# Side-chain swaps in a minibinder against a Micrococcus acyl-CoA thioesterase

The site on this acyl-CoA thioesterase from Micrococcus mixes carboxylates, small nonpolar patches and an N-terminal loop with accessible backbone. A binder must cover these groups while making up for the water it strips from them. The candidate here is a helical minibinder of 93 residues. All structures and outcomes below are model predictions, and none is an experimental result.

Target sequence: MSAQAFECTIPVRWSDQDANGHVNNARVVTLLEELRIAAYLDWLDSTPDAGLPRVVRSLSVDFRRPVHHRRALTGRLWISRIGTSSFVVEHLLLQDGAPAVAAEATVVQLEPDHSRARPLEAELRGILEAAHRPGITAAAAAEDETAPTA

Starting binder: NPLASIKKILKKQDPKVVIRVMRRLAKRAIRHDEDSRLFALAFMKEAAKELPKEYHAEIREIFEELVKEIREKVGKLSPEIEKAIKEVEKALQ

The predicted pose of the binder on its target:
């Protein structure tokens, strides 16, 4: 059970869209980063620069449906895997009760000089463990929520 | 399951780190839903069993503030929350 999974409403500005009223895919990647930052602040009450460097090693994004600016966009975020020096962040963006974007980021804790990976700090590990939903990926969650929406 | 996550947080951990994690979970639980509150209470119960008794005063402080804030915010507590509260009280005796 992941009692500490994060959810928030994500603002989508008129300027974020293309001529067809859809949010640009590059902008979606930025929204995912903003979702991670919001979760970190909610969990730890601190800015992202308060600790050792963390970097996204990889990001996988499944663009399932276009994101529209005229409708509420909900972001959900949890942890699917916790390693010694890394963790995997699952992102689900929903609009009108349907999954629009599913994404997975592998985040690595680094030494201050970026020379190599470093074990997760104990307090951070504890908070990540509270948000941990073992083996539950955003892609799988999106499939479960893809039931007919009409 | 929540107990498995809680045990991982507590395993071979510095009691001061455990208390810091507890404060974070409790603060967040006040703002959030019943599952967050149940998790924080279960964590306090297990921490009370595992940490040296000298930390029980700190656990009690965090616990009592959480319960006070939840009652003010929600009013009527669910049976599950009431049971969890009683279990923490017992663990701190």
């Amino acid at each position: 059970m992941s009692a500490q999974a994060f959810e928030c409403t994500i603002p989508v500005r008129w300027s974020d869209q293309d001529a067809n009223g859809h949010v640009n895919n590059a902008r979606v990647v930025t929204l995912l980063e903003e979702l991670r930052i919001a979760a970190y602040l909610d969990w730890l009450d601190s800015t992202p620069d308060a600790g050792l460097p963390r970097v996204v090693r990889s990001l996988s994004v499944d663009f399932r449906r276009p994101v529209h600016h005229r409708r509420a966009l909900t972001g959900r975020l949890w942890i699917s895997r916790i390693g010694t020096s890394s963790f995997v962040v699952e992102h689900l963006l929903l609009q009108d009760g349907a999954p629009a974007v599913a994404a997975e980021a592998t985040v690595v804790q680094l030494e201050p000089d970026h020379s190599r990976a470093r074990p997760l700090e104990a307090e951070l590990r504890g908070i990540l463990e509270a948000a941990h939903r073992p083996g539950i990926t955003a892609a799988a969650a999106a499939e479960d929520e893809t039931a007919p929406t009409a | 399951n929540p107990l498995a996550s809680i045990k991982k947080i507590l395993k071979k951990q510095d009691p001061k780190v455990v208390i810091r994690v507890m404060r974070r979970l409790a603060k967040r639980a006040i703002r959030h839903d019943e599952d967050s509150r149940l998790f924080a209470l279960a964590f306090m119960k297990e921490a009370a069993k595992e940490l040296p008794k000298e930390y029980h005063a700190e656990i009690r402080e965090i616990f009592e503030e959480l319960v006070k804030e939840i009652r003010e915010k929600v009013g009527k507590l669910s049976p599950e929350i009431e049971k969890a509260i009683k279990e923490v009280e017992k663990a701190l005796q």

The binder's second helix lies across target D42 to D45 and the target helix running from A122 to A130. Its first helix meets the far end of that target helix, and its third approaches the target's N-terminal loop. Each mutant carries one swap in the binder and is compared with the incumbent, the best design so far.

## 1. R to S at position 28

Binder R28, in the second helix, forms a salt bridge with target D42, rests against W43 and hydrogen bonds to the Q4 side chain and the backbone of Q4 and A5.

The mutant comes out far behind in the prediction and cannot be placed reliably on the target. Serine is short and uncharged, so it probably cannot link these separate parts of the site.

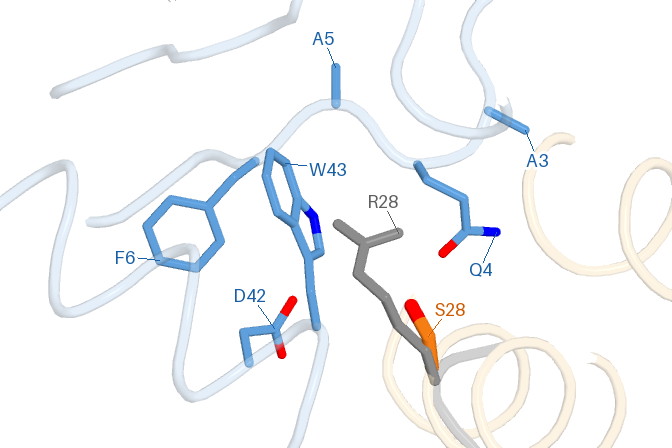
R to S at position 28, superimposed on the earlier pose near target A3 to F6, D42 and W43, with the old side chain gray, the new one orange and target residues blue. Each close-up shows one of several predicted models, with close polar atoms joined by dashes; the text counts only contacts that most of the models share.

## 2. N to S at position 1

N1, at the binder's N terminus, makes no lasting contact with the target.

This swap is predicted to be beneficial, and the mutant becomes the incumbent. S1 also stays off the target, although binder R28 gains a hydrogen bond to the backbone of target A3. The contacts do not explain how so distant a swap helps.

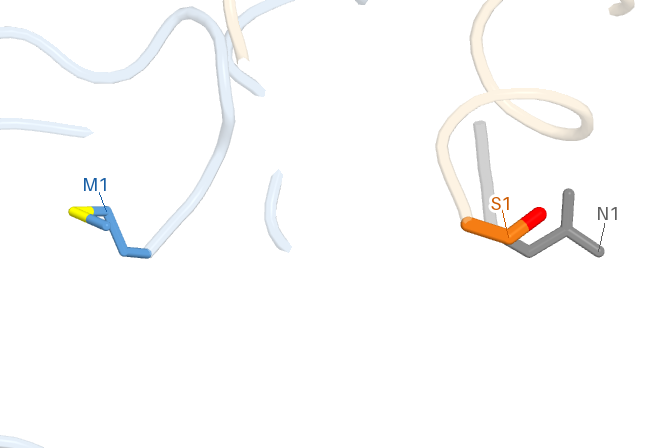
N to S at position 1, with target M1.

## 3. R to Q at position 20

In the second helix, binder R20 lies against target E123 and forms a salt bridge with it.

By the model, the mutant is much less likely to bind. Q20 only grazes E123, and binder R28 loses its bond to the backbone of target Q4. The likely cost is the missing positive charge beside the carboxylate.

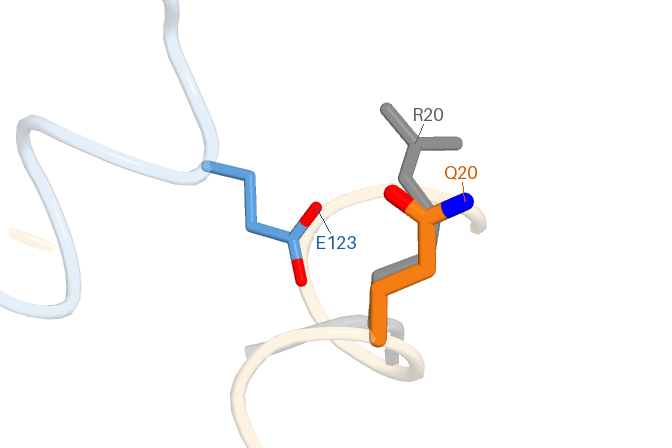
R to Q at position 20, with target E123.

## 4. K to M at position 8

Binder K8, in the first helix, rests against target E129.

The prediction puts the mutant behind. M8 touches the same residue, so the contacts offer no clear reason. Lysine may suit the acidic neighbour better than neutral methionine, even without a steady salt bridge.

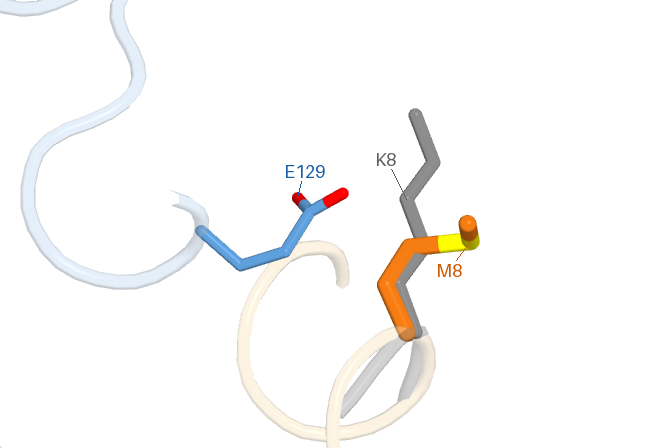
K to M at position 8, with target E129.

## 5. R to E at position 24

Binder R24, midway along the second helix, forms salt bridges with target D45 and E123. It also leans on target L44 and I127 and hydrogen bonds to the L44 backbone.

The swap is predicted to be strongly deleterious, and the model finds no dependable binding arrangement. Glutamate would put a negative charge between carboxylates, probably with nothing to donate to the backbone carbonyl.

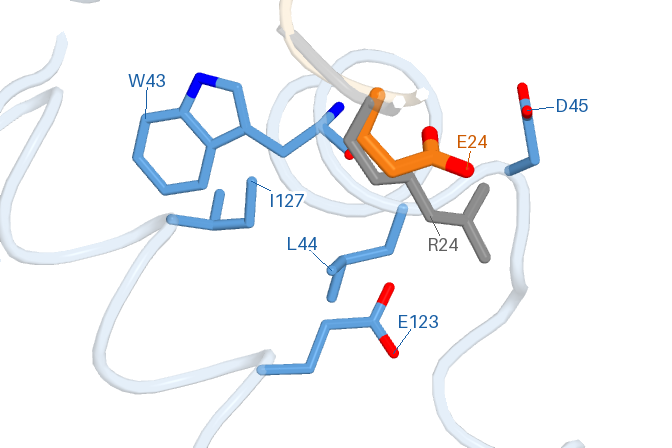
R to E at position 24, superimposed on the earlier pose near target W43, L44, D45, E123 and I127.

## 6. V to E at position 17

Early in the second helix, binder V17 sits against target A122 and E123.

The mutant falls far behind in the prediction, and its placement is uncertain. A larger, charged side chain probably fits this close contact poorly and may be repelled by E123.

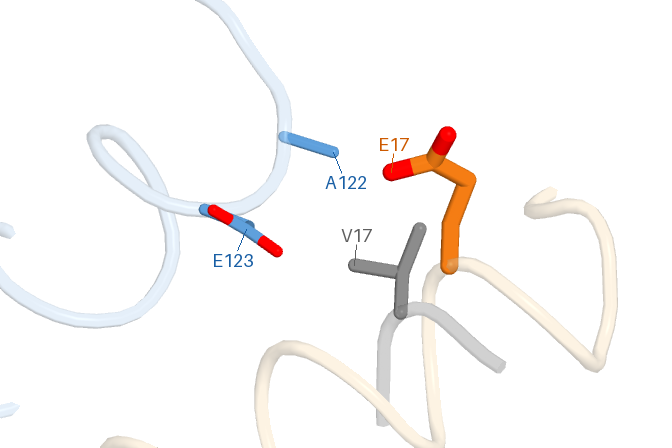
V to E at position 17, with target A122 and E123.

## 7. R to N at position 20

This swap replaces the binder arginine that pairs with target E123.

The model finds the mutant less likely to bind, though the drop is smaller than with glutamine. N20 touches E123 without a salt bridge, and binder R24 loses its bridge to target D45. Both amides thus fall short, which suggests that polarity cannot replace charge here.

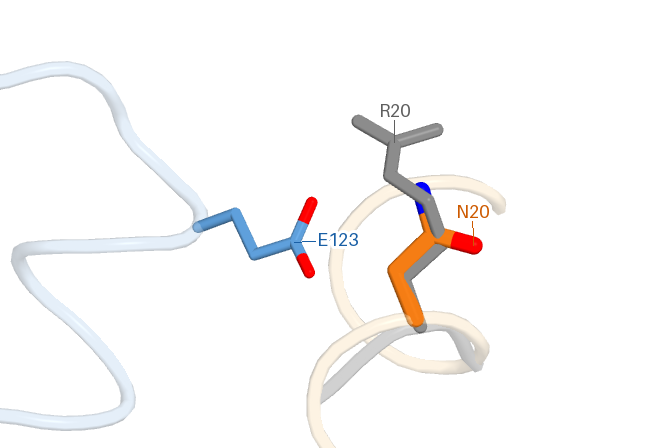
R to N at position 20, with target E123.

## 8. F to L at position 39

Binder F39, in the third helix, contacts target A3 and A130, which lie far apart in sequence.

Although it keeps the position nonpolar, the swap is predicted to be highly deleterious, leaving no well-defined complex. Leucine may lack the reach and broad face needed to cover both alanines.

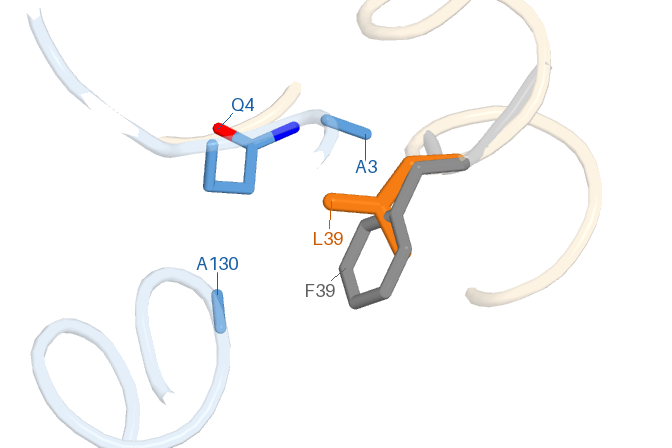
F to L at position 39, superimposed on the earlier pose near target A3, Q4 and A130.

## 9. R to Y at position 20

An aromatic side chain takes the place of binder R20, the salt-bridge partner of target E123.

This mutant comes out far behind, with no trustworthy position on the target in the prediction. Tyrosine lacks the positive charge, as the amides do, and its rigid ring may also be hard to accommodate.

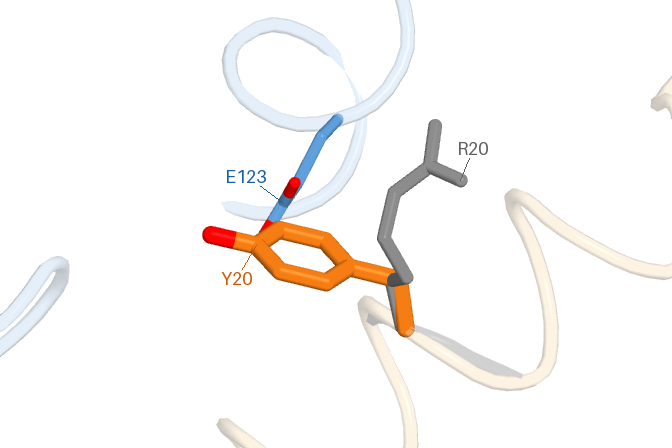
R to Y at position 20, superimposed on the earlier pose near target E123.

## 10. R to V at position 24

Binder R24 reaches between target D45 and E123 while touching L44 and I127.

The mutant is far less likely to bind, by the model. V24 retains only the contact with I127. Binder L25 also parts from target Q4, and binder R28 loses its bonds to the backbone of target A3 and A5. Nonpolar contact alone appears insufficient, and losing this anchor may loosen its neighbours.

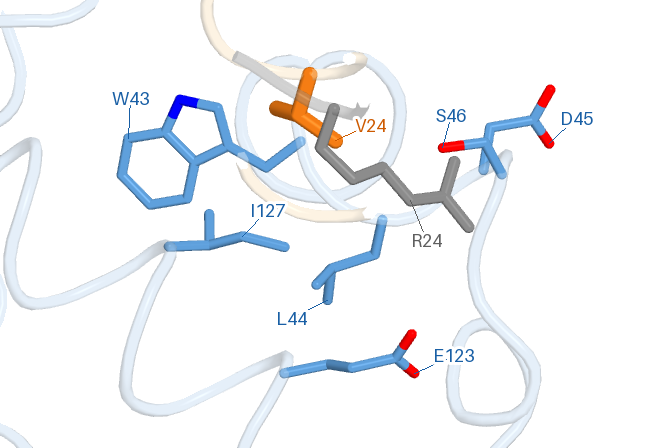
R to V at position 24, with target W43 to S46, E123 and I127.

## 11. R to S at position 28

The first swap recurs, now in the design carrying S1. Here binder R28 bonds to the backbone of target A3 as well as Q4 and A5, and still contacts D42 and W43.

Again the predicted effect is severely deleterious, and the binder's location is unresolved. The agreement between backgrounds supports the inference that arginine's reach and hydrogen bonding hold this region together.

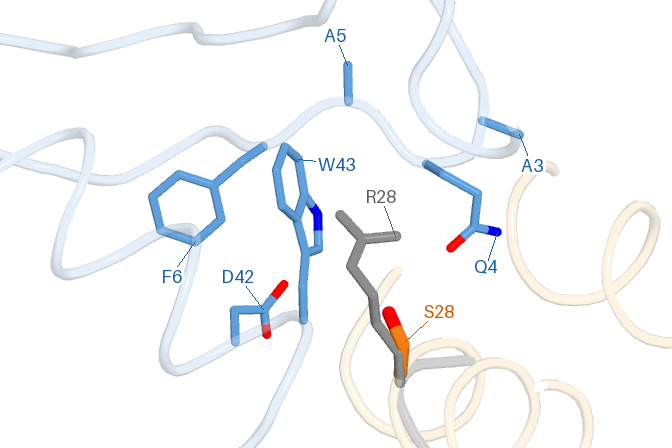
R to S at position 28, superimposed on the earlier pose near target A3 to F6, D42 and W43.

## 12. R to K at position 24

Lysine replaces the binder arginine that bridges target D45 and E123, bonds to the L44 backbone and lies against L44 and I127.

The swap is predicted to be neutral, and the incumbent stays. K24 keeps these contacts except the bridge to D45, while binder R28 loses its bond to the backbone of target Q4. Taken with glutamate and valine, this suggests that the position needs a long, positive hydrogen-bond donor, and that its link to D45 is dispensable.

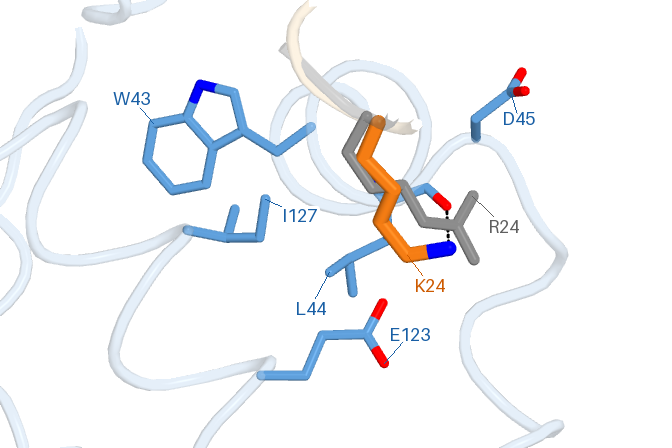
R to K at position 24, with target W43, L44, D45, E123 and I127.

## 13. R to I at position 31

At the end of the second helix, binder R31 forms a salt bridge with target D42 and a hydrogen bond to its backbone.

The prediction leaves this mutant far behind. I31 makes no persistent target contact, and the binder adopts a different pose. Isoleucine can supply neither interaction, so R31 probably helps fix the binder's orientation.

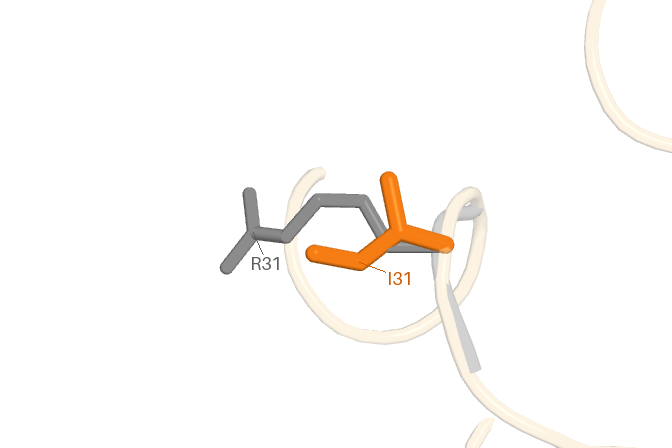
R to I at position 31, with the old binder superimposed on the new pose and no target residue near enough to draw.

## 14. K to R at position 27

Binder K27, in the second helix, lies against target D45 and forms a salt bridge with it.

The mutant comes out about level in the prediction and is not carried forward. R27 makes only glancing contact with D45. That particular bridge may contribute little, or a nearby positive charge may suffice.

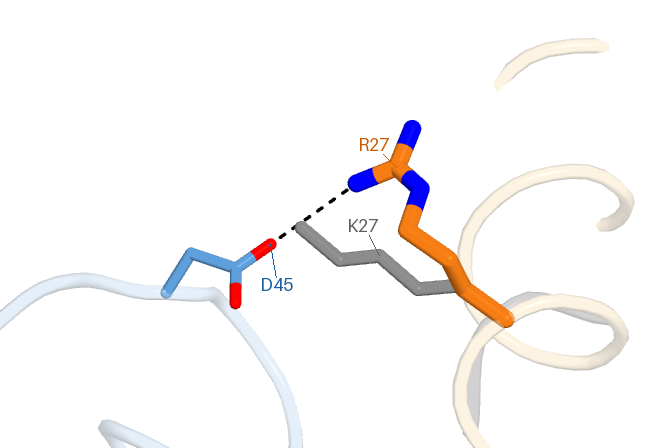
K to R at position 27, with target D45.

## 15. S to T at position 36

Binder S36, in the third helix, hydrogen bonds to the backbone of target A3.

The model judges the swap deleterious. T36 keeps the bond, but binder L25 loses contact with target Q4, and binder R28 loses its bonds to the backbone of target A3 and Q4. The added methyl group may nudge the target's loop away from the second helix.

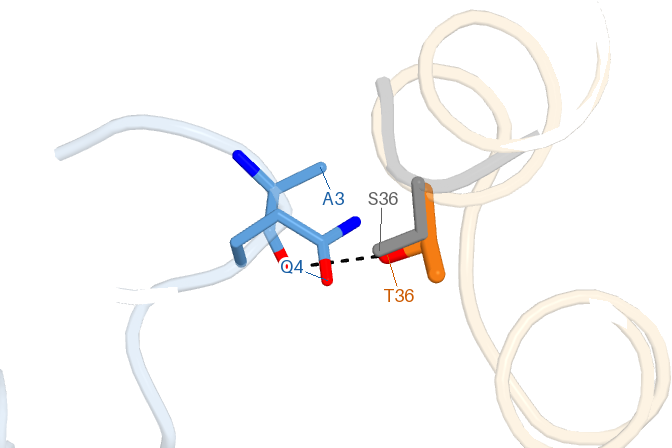
S to T at position 36, with target A3 and Q4.

## 16. I to Y at position 9

In the first helix, binder I9 fits against target G126 and E129.

Binding becomes much less likely, by the model. Y9 keeps those contacts, reaches target R125 and bonds to the backbone of target A122. Binder P2 now touches target M1, and binder D35 bonds to target S2. However, binder K8 leaves target E129, binder L25 leaves target Q4, and binder R28 loses its bond to the target A3 backbone. The bulky ring probably shifts the binder, at a cost that the new contacts do not repay.

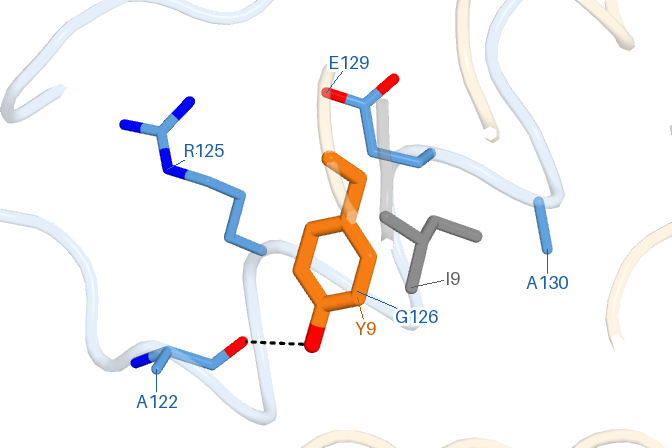
I to Y at position 9, with target A122, R125, G126, E129 and A130.

## 17. S to N at position 5

Binder S5, in the first helix, only brushes target E129 and H132.

The mutant comes out ahead in the prediction and becomes the incumbent. N5 hydrogen bonds to the backbone of target E129, A130 and H132, while binder R28 gives up its bond to the backbone of target Q4. Asparagine's longer side chain can both donate and accept hydrogen bonds, which probably suits the unpaired backbone groups where the target helix ends.

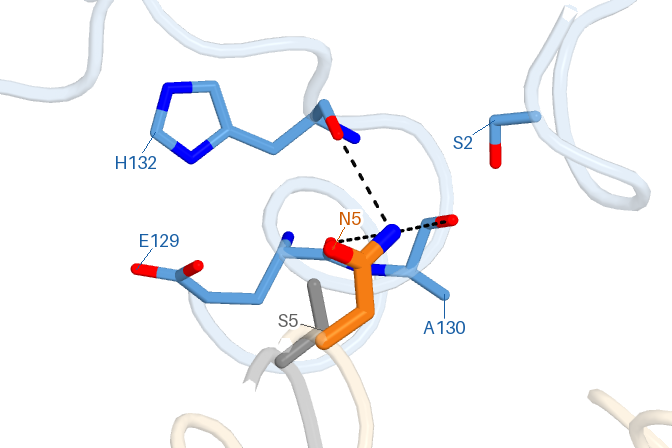
S to N at position 5, with target S2, E129, A130 and H132.

## The resulting design and what the target wants

The best design carries N to S at position 1 and S to N at position 5. It comes out far ahead of the start in the prediction, with a confidently modelled interface.

Final binder: SPLANIKKILKKQDPKVVIRVMRRLAKRAIRHDEDSRLFALAFMKEAAKELPKEYHAEIREIFEELVKEIREKVGKLSPEIEKAIKEVEKALQ

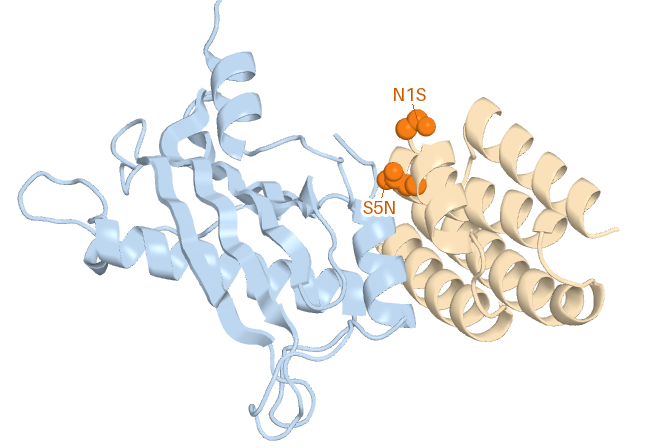
The final complex, with the target pale blue, the binder pale orange and side chains that differ from the start shown as orange spheres.

The predictions favor long, positive side chains along the binder's second helix. R20 pairs with target E123, R24 or K24 joins E123 to the L44 backbone, R28 links D42 to the target's N-terminal loop, and R31 holds D42. Position 27 accepts lysine or arginine.

Around this charged centre, they favor a close fit: binder V17 against target A122, I9 against G126, F39 across A3 and A130, and a small S36 beside A3. In the first helix, lysine is preferred to methionine at position 8, and asparagine at position 5 engages the end of the target helix. Serine at position 1 is favored for reasons that remain unclear.

The predictions argue against removing the charge at binder positions 20, 24, 28 or 31, placing an acid at 17 or 24, adding bulk at 9 or 36, or shrinking the ring at 39 to leucine.